Student: The target is a transcriptional regulator from Moraxella, possibly just one domain of it. Its sequence is: MSQRKAIFDYLMTGQTLDNQKAYKLFNMFCLPQRVSDLRLIYGIPVQSCLINLPNGKRFSSYWLERDYIAKVKAGEIESVWGANLATP

The starting binder is an antibody Fv with these variable domains: VH: EVQLVESGGGLVQPGGSLRLSCAASGFTFSDIIMNWVRQAPGKGLEWVANIHVDDDDKYYVDSVRGRFTISRDNAKNSLYLQMNSLRAEDTAVYYCARNFRGKGHPQLRVFGYWGQGTLVTVSS VL: DIQMTQSPSTLSASVGDRVTITCRASQSIFKFLAWYQQKPRKAPKLLIYKASNLQSGVPSRFSGSGSGTEFTLTISSLQPDDFATYYCQQHRGLPLTFGGGTKVEIK

Structure prediction before any mutation:
């Protein structure tokens, strides 16, 4: 399974993803680059925001909008990996 | 100008092997999902396989799974189809095709550009 | 797999005729249907995608409609260049599948 597909499948669950989760779940070190791939190569509208912690540290959080997820599942938007959506 | 040029077709005996190539030019090859589509003489079109931009994303029609291997070399702008254990029903013109890149949805599973095709004949 | 049934298999028409070709899917494909034109010994040419979107450079006499399981390709006034075989293709899911084709012949 490609890193890009793994991230997409995770985001389609409605959960947020950050570097720490990506490392724990997928042994992935380059989440921002993979998100850029999803946006630019596949046209997937991954949302992001910068989270500022009280201790001054910062990290990016990534997600898909619920409306987008619903449209993919309903067949209004063609998913590049839509093979999983083509079952009877 | 987008160009796709297939090669490697020919006559082969059942059980034999062939390797098809598709040379691509005129677009950024590494960003595009590539496909093989075949057409038996006098028959309709059949999608055979595709490969995404990641080596782990390959998909096949059931009739060729385990016998055919799609691959790509982005440095050479080339798409390949390794065909093993060939059968008479594999006789067809094989087309190289790329996914359509639409505005707002960069890749649809439709084929805006096709090569000229290369004929594979499996006959004893 | 999603089976595509195309009708008619052959159609005789004259220049100027309105031509309609039908494609039926075995299950809902929403609007994910494409139409292709193919001339002898040539690769298919994309005409329409997502049921009704006309590909760049395709004459406006071609149009597509439908959703769900029933789709049509219409040529409003047949021209000499339009005598060819037409295929529909669902792009909803893998394996991608095509209709059996409709050959449009001169009457």
């Amino acid at each position: 399974m490609s890193q890009r597909k793994a991230i997409f499948d995770y985001l389609m669950t409605g959960q947020t993803l950050d570097n720490q989760k990506a490392y724990k779940l997928f042994n992935m070190f380059c989440l921002p680059q993979r998100v850029s791939d999803l946006r630019l190569i596949y046209g997937i509208p991954v949302q992001s925001c910068l989270i500022n912690l009280p201790n001054g540290k910062r990290f990016s959080s990534y997600w898909l909008e619920r409306d987008y997820i619903a449209k993919v599942k309903a067949g209004e938007i063609e998913s590049v990996w839509g093979a999983n959506l083509a079952t009877p | 100008e987008v160009q796709l040029v297939e090669s490697g077709g020919g006559l082969v005996q059942p059980g034999g092997s062939l390797r098809l190539s598709c040379a691509a030019s005129g677009f950024t090859f590494s960003d595009i999902i590539m496909n093989w589509v075949r057409q038996a003489p006098g028959k309709g079109l059949e999608w055979v396989a595709n490969i995404h931009v990641d080596d782990d994303d390959k998909y096949y029609v059931d009739s060729v799974r385990g016998r055919f291997t799609i691959s790509r070399d982005n440095a050479k702008n080339s798409l390949y189809l390794q065909m093993n254990s060939l059968r008479a029903e594999d006789t067809a013109v094989y087309y190289c095709a790329r996914n359509f890149r639409g505005k707002g949805h960069p890749q649809l599973r439709v084929f805006g550009y096709w090569g000229q095709g290369t004929l594979v004949t499996v006959s004893s | 797999d999603i089976q595509m049934t195309q009708s008619p298999s052959t159609l005789s028409a004259s220049v100027g005729d309105r031509v309609t070709i039908t494609c039926r899917a075995s299950q809902s494909i929403f609007k994910f249907l494409a139409w292709y034109q193919q001339k002898p010994r040539k690769a298919p040419k994309l005409l329409i995608y997502k049921a009704s979107n006309l590909q760049s450079g395709v004459p406006s006499r071609f149009s597509g409609s439908g959703s769900g399981t029933e789709f049509t390709l219409t040529i409003s006034s047949l021209q000499p260049d339009d005598f060819a075989t037409y295929y529909c293709q669902q792009h909803r899911g893998l394996p991608l599948t095509f209709g059996g084709g409709t050959k449009v012949e001169i009457k």

Where does it sit on the target?

Tutor: The modelled site joins the N-terminus, around S2 and R4, a helical patch including I41 and Y42, and a stretch from A74 to W81 that is mostly loop. The structures and binding outcomes are all predictions, with no measured affinities behind them. Antibody residues carry HC or LC for heavy or light chain and are numbered sequentially along each; unlabelled residues are the target's. Each mutant is compared with the template, the best design so far.

Student: Does HC D31E with HC P106R lose or gain predicted affinity relative to the starting design?

Tutor: It gains, and the mutant becomes the template. In CDR-H3, HC P106 only grazes Y42 and G43, whereas the long arginine side chain lies against I77. HC 31, in CDR-H1, just brushes I41 as either acid. The added packing is a plausible cause, but the two substitutions aren't separated.

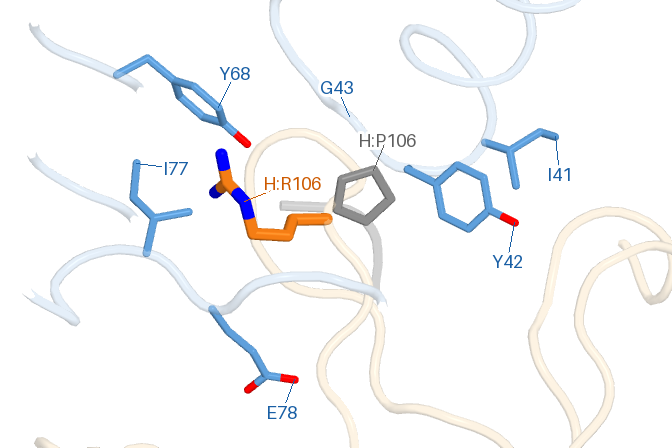
HC P106R near Y42, G43 and I77, with the old side chain gray, the new one orange and target residues blue. Here and below, any dashes link polar atoms that lie close in one sampled model; the text follows the consensus of the predictions, so the two can differ.

Student: Is predicted binding enhanced by HC Y59L with HC Q107R?

Tutor: No, it is greatly diminished. In the template, HC Y59 of CDR-H2 rests on W81, and HC Q107 of CDR-H3 lightly touches I41, Y42 and E78. The mutant has no reliable pose, so its contacts can't be read, and either substitution could be responsible.

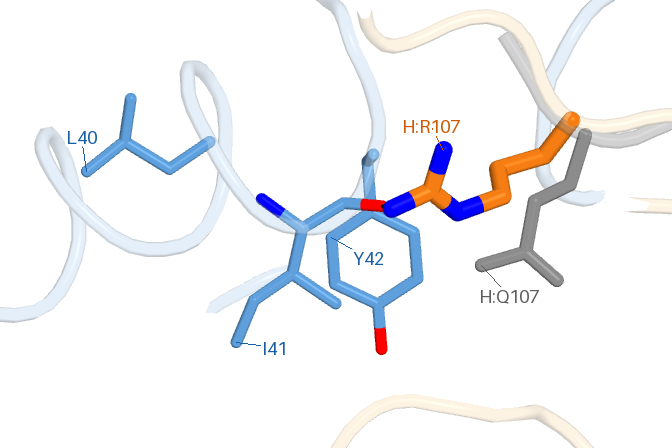
HC Q107R beside L40, I41 and Y42.

Student: Does LC F32H reduce predicted binding?

Tutor: No, binding holds, and the template stays. LC F32, in CDR-L1, lies across G75, I77 and E78. Histidine keeps the E78 contact and hydrogen-bonds to the G75 backbone, perhaps making up for the lost packing.

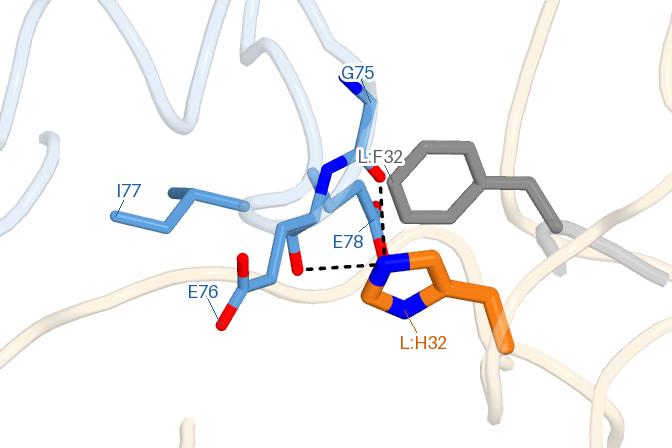
LC F32H next to G75, I77 and E78.

Student: If we make HC R109K, do we lose predicted affinity?

Tutor: No, we gain it, and the lysine is carried forward. Both residues at this CDR-H3 position form a salt bridge with E78, bond to it through their own backbone, and hydrogen-bond to the S79 backbone. Elsewhere, HC H52 picks up V80 and HC R101 bonds to the L40 backbone. Those additions also appear with LC F32H, without benefit, so the contacts don't readily explain the gain.

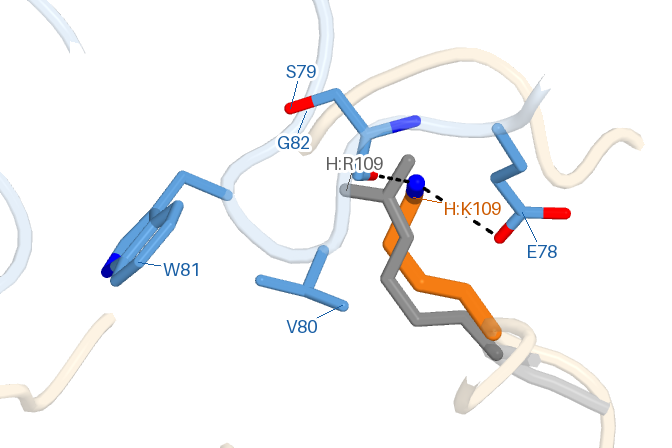
HC R109K beside E78 and S79.

Student: Does the model have HC R106K with LC F32Y losing or gaining affinity?

Tutor: Losing, so neither is kept. HC K106 gives up the arginine's contact with I77 and only skims Y42 and G43. LC Y32 adds hydrogen bonds to the backbone from G75 through E78 while still lying against both of those residues. Losing I77 may outweigh the new bonds, though the tyrosine could itself be a cost.

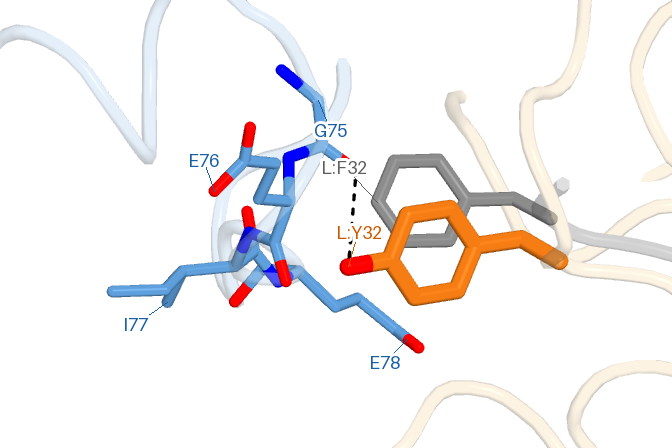
LC F32Y along G75, E76, I77 and E78.

Student: Is binding expected to be enhanced by HC I33V?

Tutor: No, it is essentially unaltered, and isoleucine stays. Both side chains at this CDR-H1 position only just reach Y42 and V80, so removing one carbon probably sacrifices little.

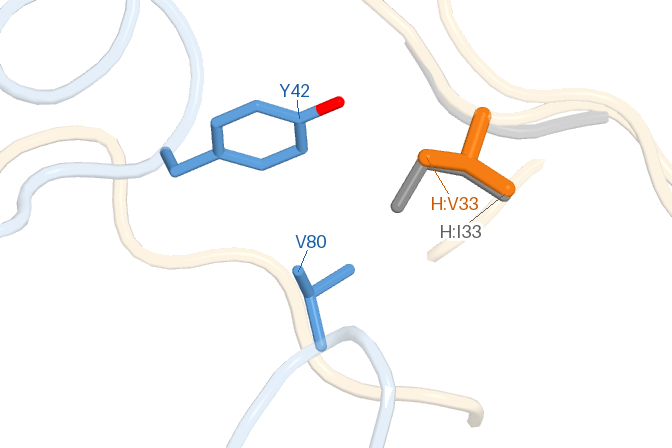
HC I33V near Y42 and V80.

Student: Does HC K109S reduce computed binding?

Tutor: No, binding holds, though the template keeps lysine. Serine loses the E78 salt bridge and the bond to S79, but retains the backbone bond to E78 and hydrogen-bonds to it through its hydroxyl. HC I33 also settles against V80. A positive charge appears dispensable here when a small polar group can engage E78.

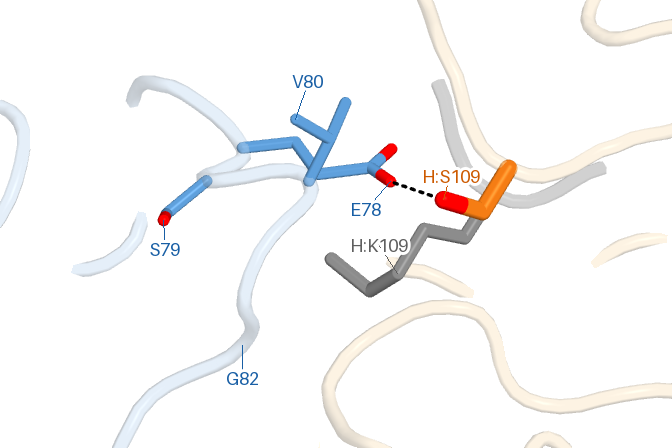
HC K109S beside E78 and S79.

Student: If we make HC H52F and HC D54F, do we lose predicted affinity?

Tutor: No, we gain it, and both CDR-H2 substitutions enter the template. HC F52 replaces histidine's hydrogen bond to Y42 with packing, and still contacts V80 and W81. HC D54 has a salt bridge with R4, whereas HC F54 spreads over R4, D37, I41 and Y42. HC D56 takes over that salt bridge, and HC I33 meets V80. The pair seems to bury more nonpolar surface while R4 still has a partner.

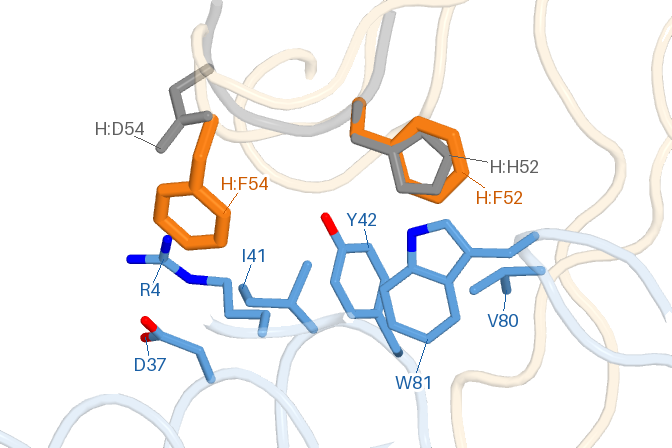
HC H52F and HC D54F among R4, D37, I41, Y42, V80 and W81.

Student: For HC D56Y with LC F32W, is the prediction a loss or a gain?

Tutor: A large loss, so the template stands. HC D56 touches S2 and pairs with R4, but tyrosine finds no lasting contact. LC W32 bonds to the G75 backbone and covers E76, I77 and E78. HC D55 now engages the N-terminus, while HC I33, HC D57 and HC R106 lose their packing against V80, S2 and I77, respectively. The missing salt bridge, the bulky tryptophan or both could be to blame.

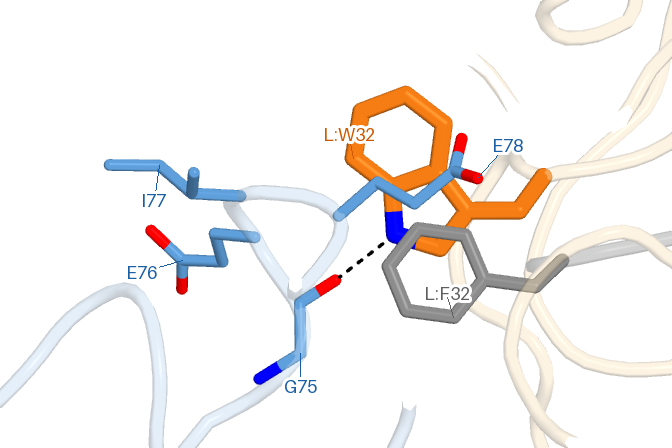
LC F32W along G75, E76, I77 and E78.

Student: Is predicted binding enhanced by HC F54S?

Tutor: No, it is diminished, and phenylalanine stays. Serine hydrogen-bonds to R4 but cannot cover D37, I41 and Y42 as the ring does. HC V53 gains contact with Y42, yet HC D56 loses its salt bridge. This single substitution shows that HC F54 matters in the model, probably through its packing and perhaps by helping position R4.

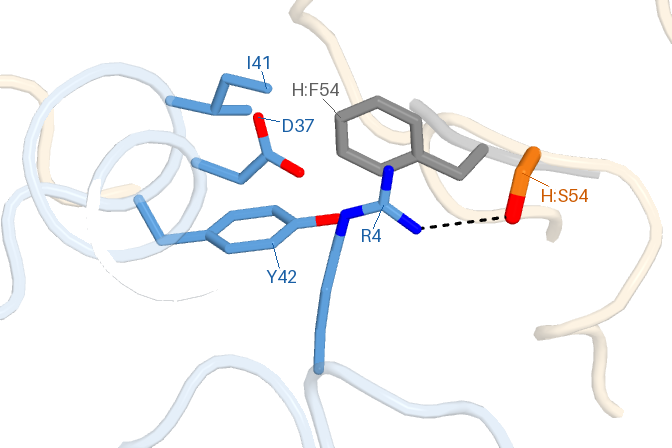
HC F54S facing R4, D37, I41 and Y42.

Student: Does HC F54D with LC F30V reduce modelled binding?

Tutor: Yes, it reduces it, so neither is adopted. HC D54 recovers its salt bridge with R4, but the ring's packing goes, along with the HC D56 salt bridge and the HC R106 contact with I77. In CDR-L1, LC V30 keeps G75 but no longer reaches A74. The result fits a preference for the ring at HC 54, though the valine may share the cost.

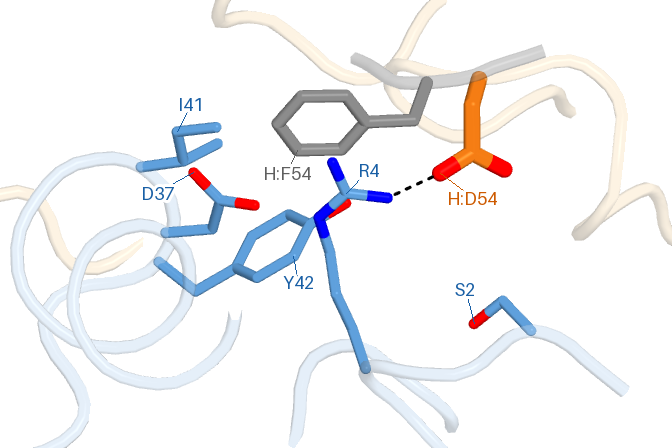
HC F54D facing R4, D37, I41 and Y42.

Student: If we make HC F52E and HC D57L, do we lose predicted affinity?

Tutor: Yes, it falls sharply, and the template is unchanged. HC E52 offers a hydrogen bond to Y42 in place of packing against Y42, V80 and W81. Nearby, HC L57 cannot make the aspartate's hydrogen bonds to S2 and W81, and hardly reaches W81. The pose shifts, HC I33 leaves Y42 and V80, and HC D55 replaces HC D56 as the partner of R4. Both substitutions look mismatched, putting charge on a nonpolar patch and hydrocarbon beside hydrogen-bond donors, but their shares are unknown.

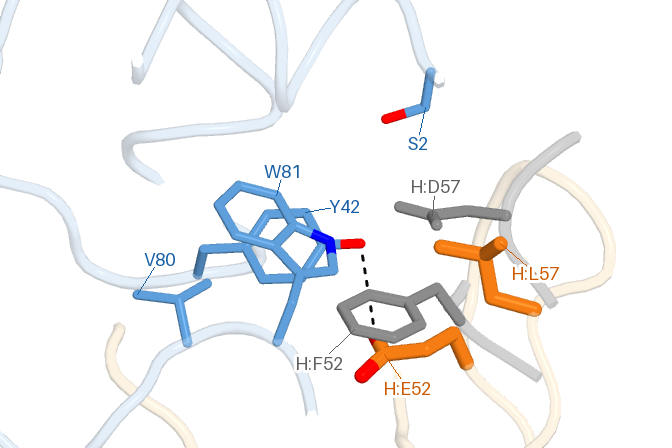
HC F52E and HC D57L near S2, Y42, V80 and W81.

Student: Does LC F30W lose or gain computed affinity relative to the template?

Tutor: Neither, so phenylalanine remains. Both rings rest on A74 and G75. The larger one finds no further partner, which may be why it adds nothing.

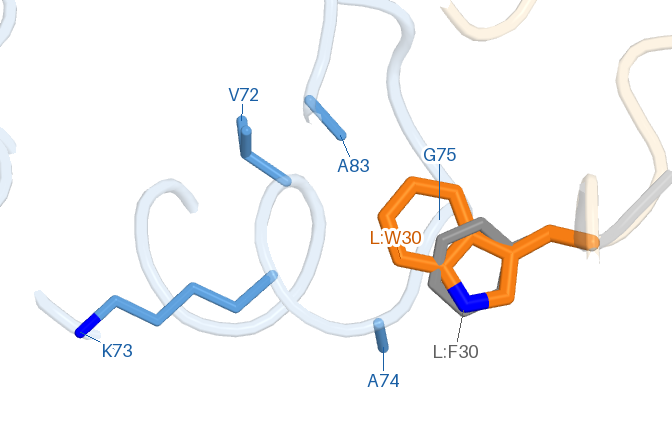
LC F30W beside A74 and G75.

Student: Is predicted binding enhanced by LC L94Y?

Tutor: Yes, enhanced, and this mutant becomes the template. LC L94, in CDR-L3, only brushes W81 and L85. Tyrosine lays its ring against W81 and hydrogen-bonds to the V80 backbone. HC Y59 loses its own contact with W81, while HC K109 adds packing against E78. Tyrosine likely suits this spot because it serves both an aromatic neighbour and a polar backbone.

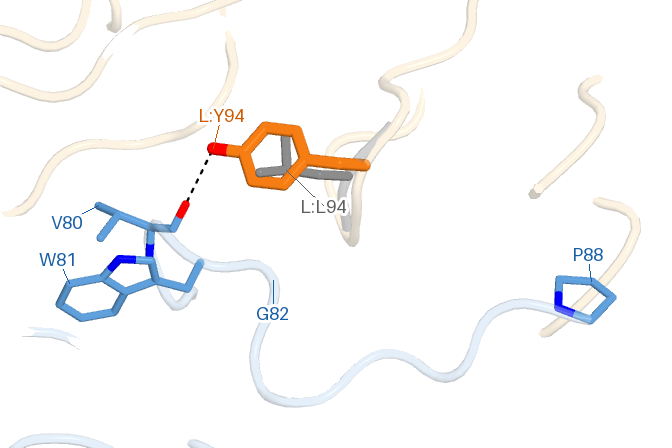
LC L94Y next to V80 and W81.

Student: Does LC F32I reduce predicted binding?

Tutor: No, binding holds, and the template stays. Isoleucine keeps G75 and E78 but misses I77. HC R106 also loses its packing against G43, and HC K109 against E78. An aromatic ring seems unnecessary at LC 32.

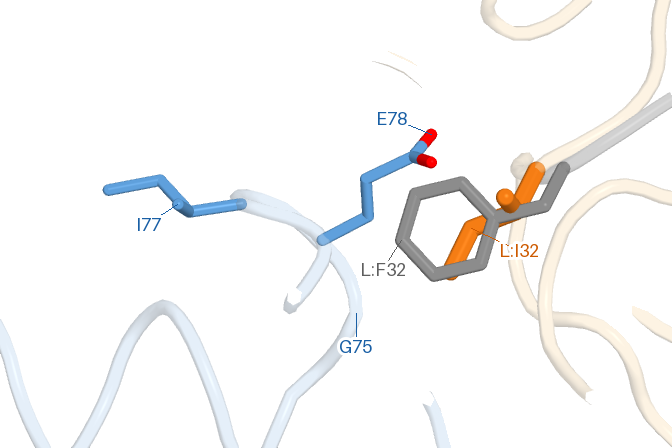
LC F32I next to G75, I77 and E78.

Student: If we make HC K109R, is affinity expected to drop?

Tutor: Yes, it falls, so lysine stays. Arginine keeps all of lysine's contacts with E78 and S79 and adds a bond to the V80 backbone, while HC R106 comes away from G43. The contacts offer no clear explanation, but the result agrees with the earlier comparison. Since serine is tolerated too, the broad guanidinium group may simply fit less comfortably.

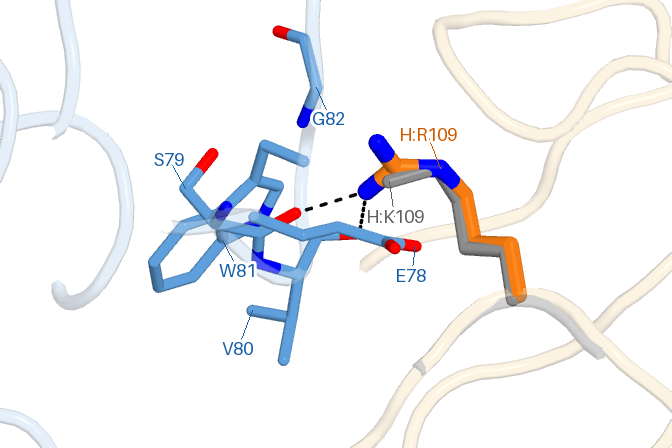
HC K109R beside E78, S79 and V80.

Student: Is LC F32L predicted to lose or gain affinity?

Tutor: Neither, and phenylalanine is retained. Leucine has only a glancing contact with G75 and E78 and misses I77. Together with the histidine and isoleucine results, that suggests close packing here contributes little.

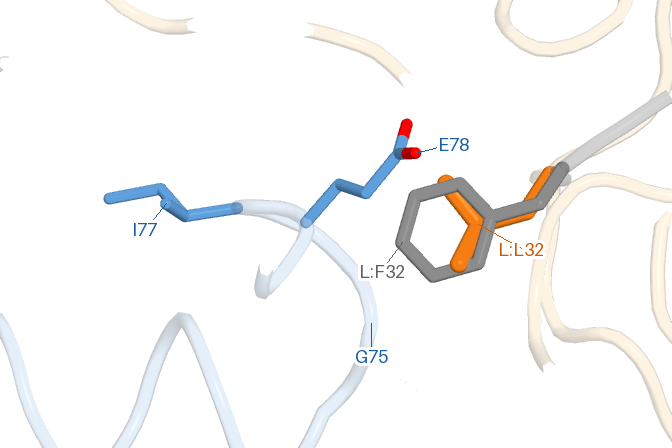
LC F32L next to G75, I77 and E78.

Student: Is modelled binding enhanced by HC D57E?

Tutor: No, it is essentially unaltered, so aspartate stays. Glutamate loses the packing against S2 and the bond to its backbone, but still hydrogen-bonds to the S2 side chain and to W81. A carboxylate accepting those two bonds appears sufficient at either length.

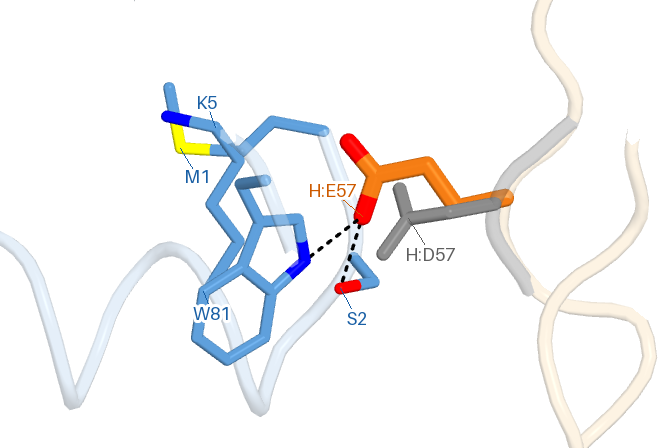
HC D57E near S2 and W81.

Student: Which design comes out best overall?

Tutor: The one carrying HC D31E, HC H52F, HC D54F, HC P106R, HC R109K and LC L94Y. Its predicted binding is far better than the starting design's, and its interface is modelled with confidence. Its sequences are: VH: EVQLVESGGGLVQPGGSLRLSCAASGFTFSEIIMNWVRQAPGKGLEWVANIFVFDDDKYYVDSVRGRFTISRDNAKNSLYLQMNSLRAEDTAVYYCARNFRGKGHRQLKVFGYWGQGTLVTVSS VL: DIQMTQSPSTLSASVGDRVTITCRASQSIFKFLAWYQQKPRKAPKLLIYKASNLQSGVPSRFSGSGSGTEFTLTISSLQPDDFATYYCQQHRGYPLTFGGGTKVEIK

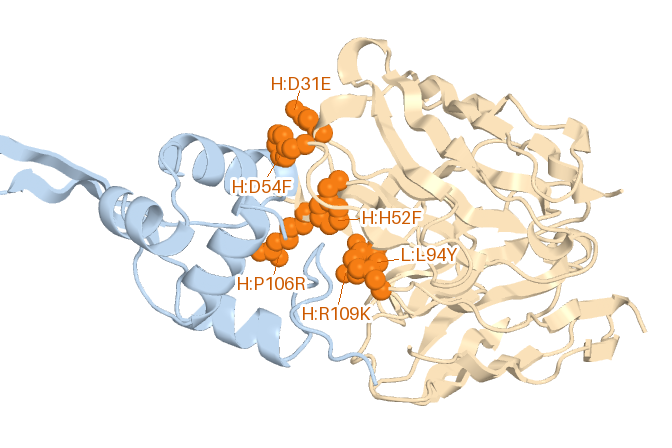
The whole final complex, with the target pale blue, the binder pale orange and side chains that differ from the start as orange spheres.

Student: So what does this target want from a binder?

Tutor: The predictions favor aromatic rings over I41, Y42, V80 and W81. That means phenylalanine at HC 54, tyrosine at LC 94 and probably phenylalanine at HC 52, though that one never changes alone. At the N-terminus they favor acids: HC D56 to pair with R4, and aspartate or glutamate at HC 57 for S2 and W81.

In CDR-H3, lysine or serine at HC 109 suits E78, and arginine at HC 106 seems useful for reaching I77. There is more freedom at LC 32, which accepts phenylalanine, histidine, isoleucine or leucine, at LC 30, which takes phenylalanine or tryptophan, and at HC 33, which tolerates valine.

The predictions argue against arginine at HC 109 and small polar residues at HC 54. On evidence from paired substitutions only, they also discourage charge at HC 52, removing the acids at HC 56 or HC 57, tyrosine or tryptophan at LC 32, and combining HC Y59L with HC Q107R.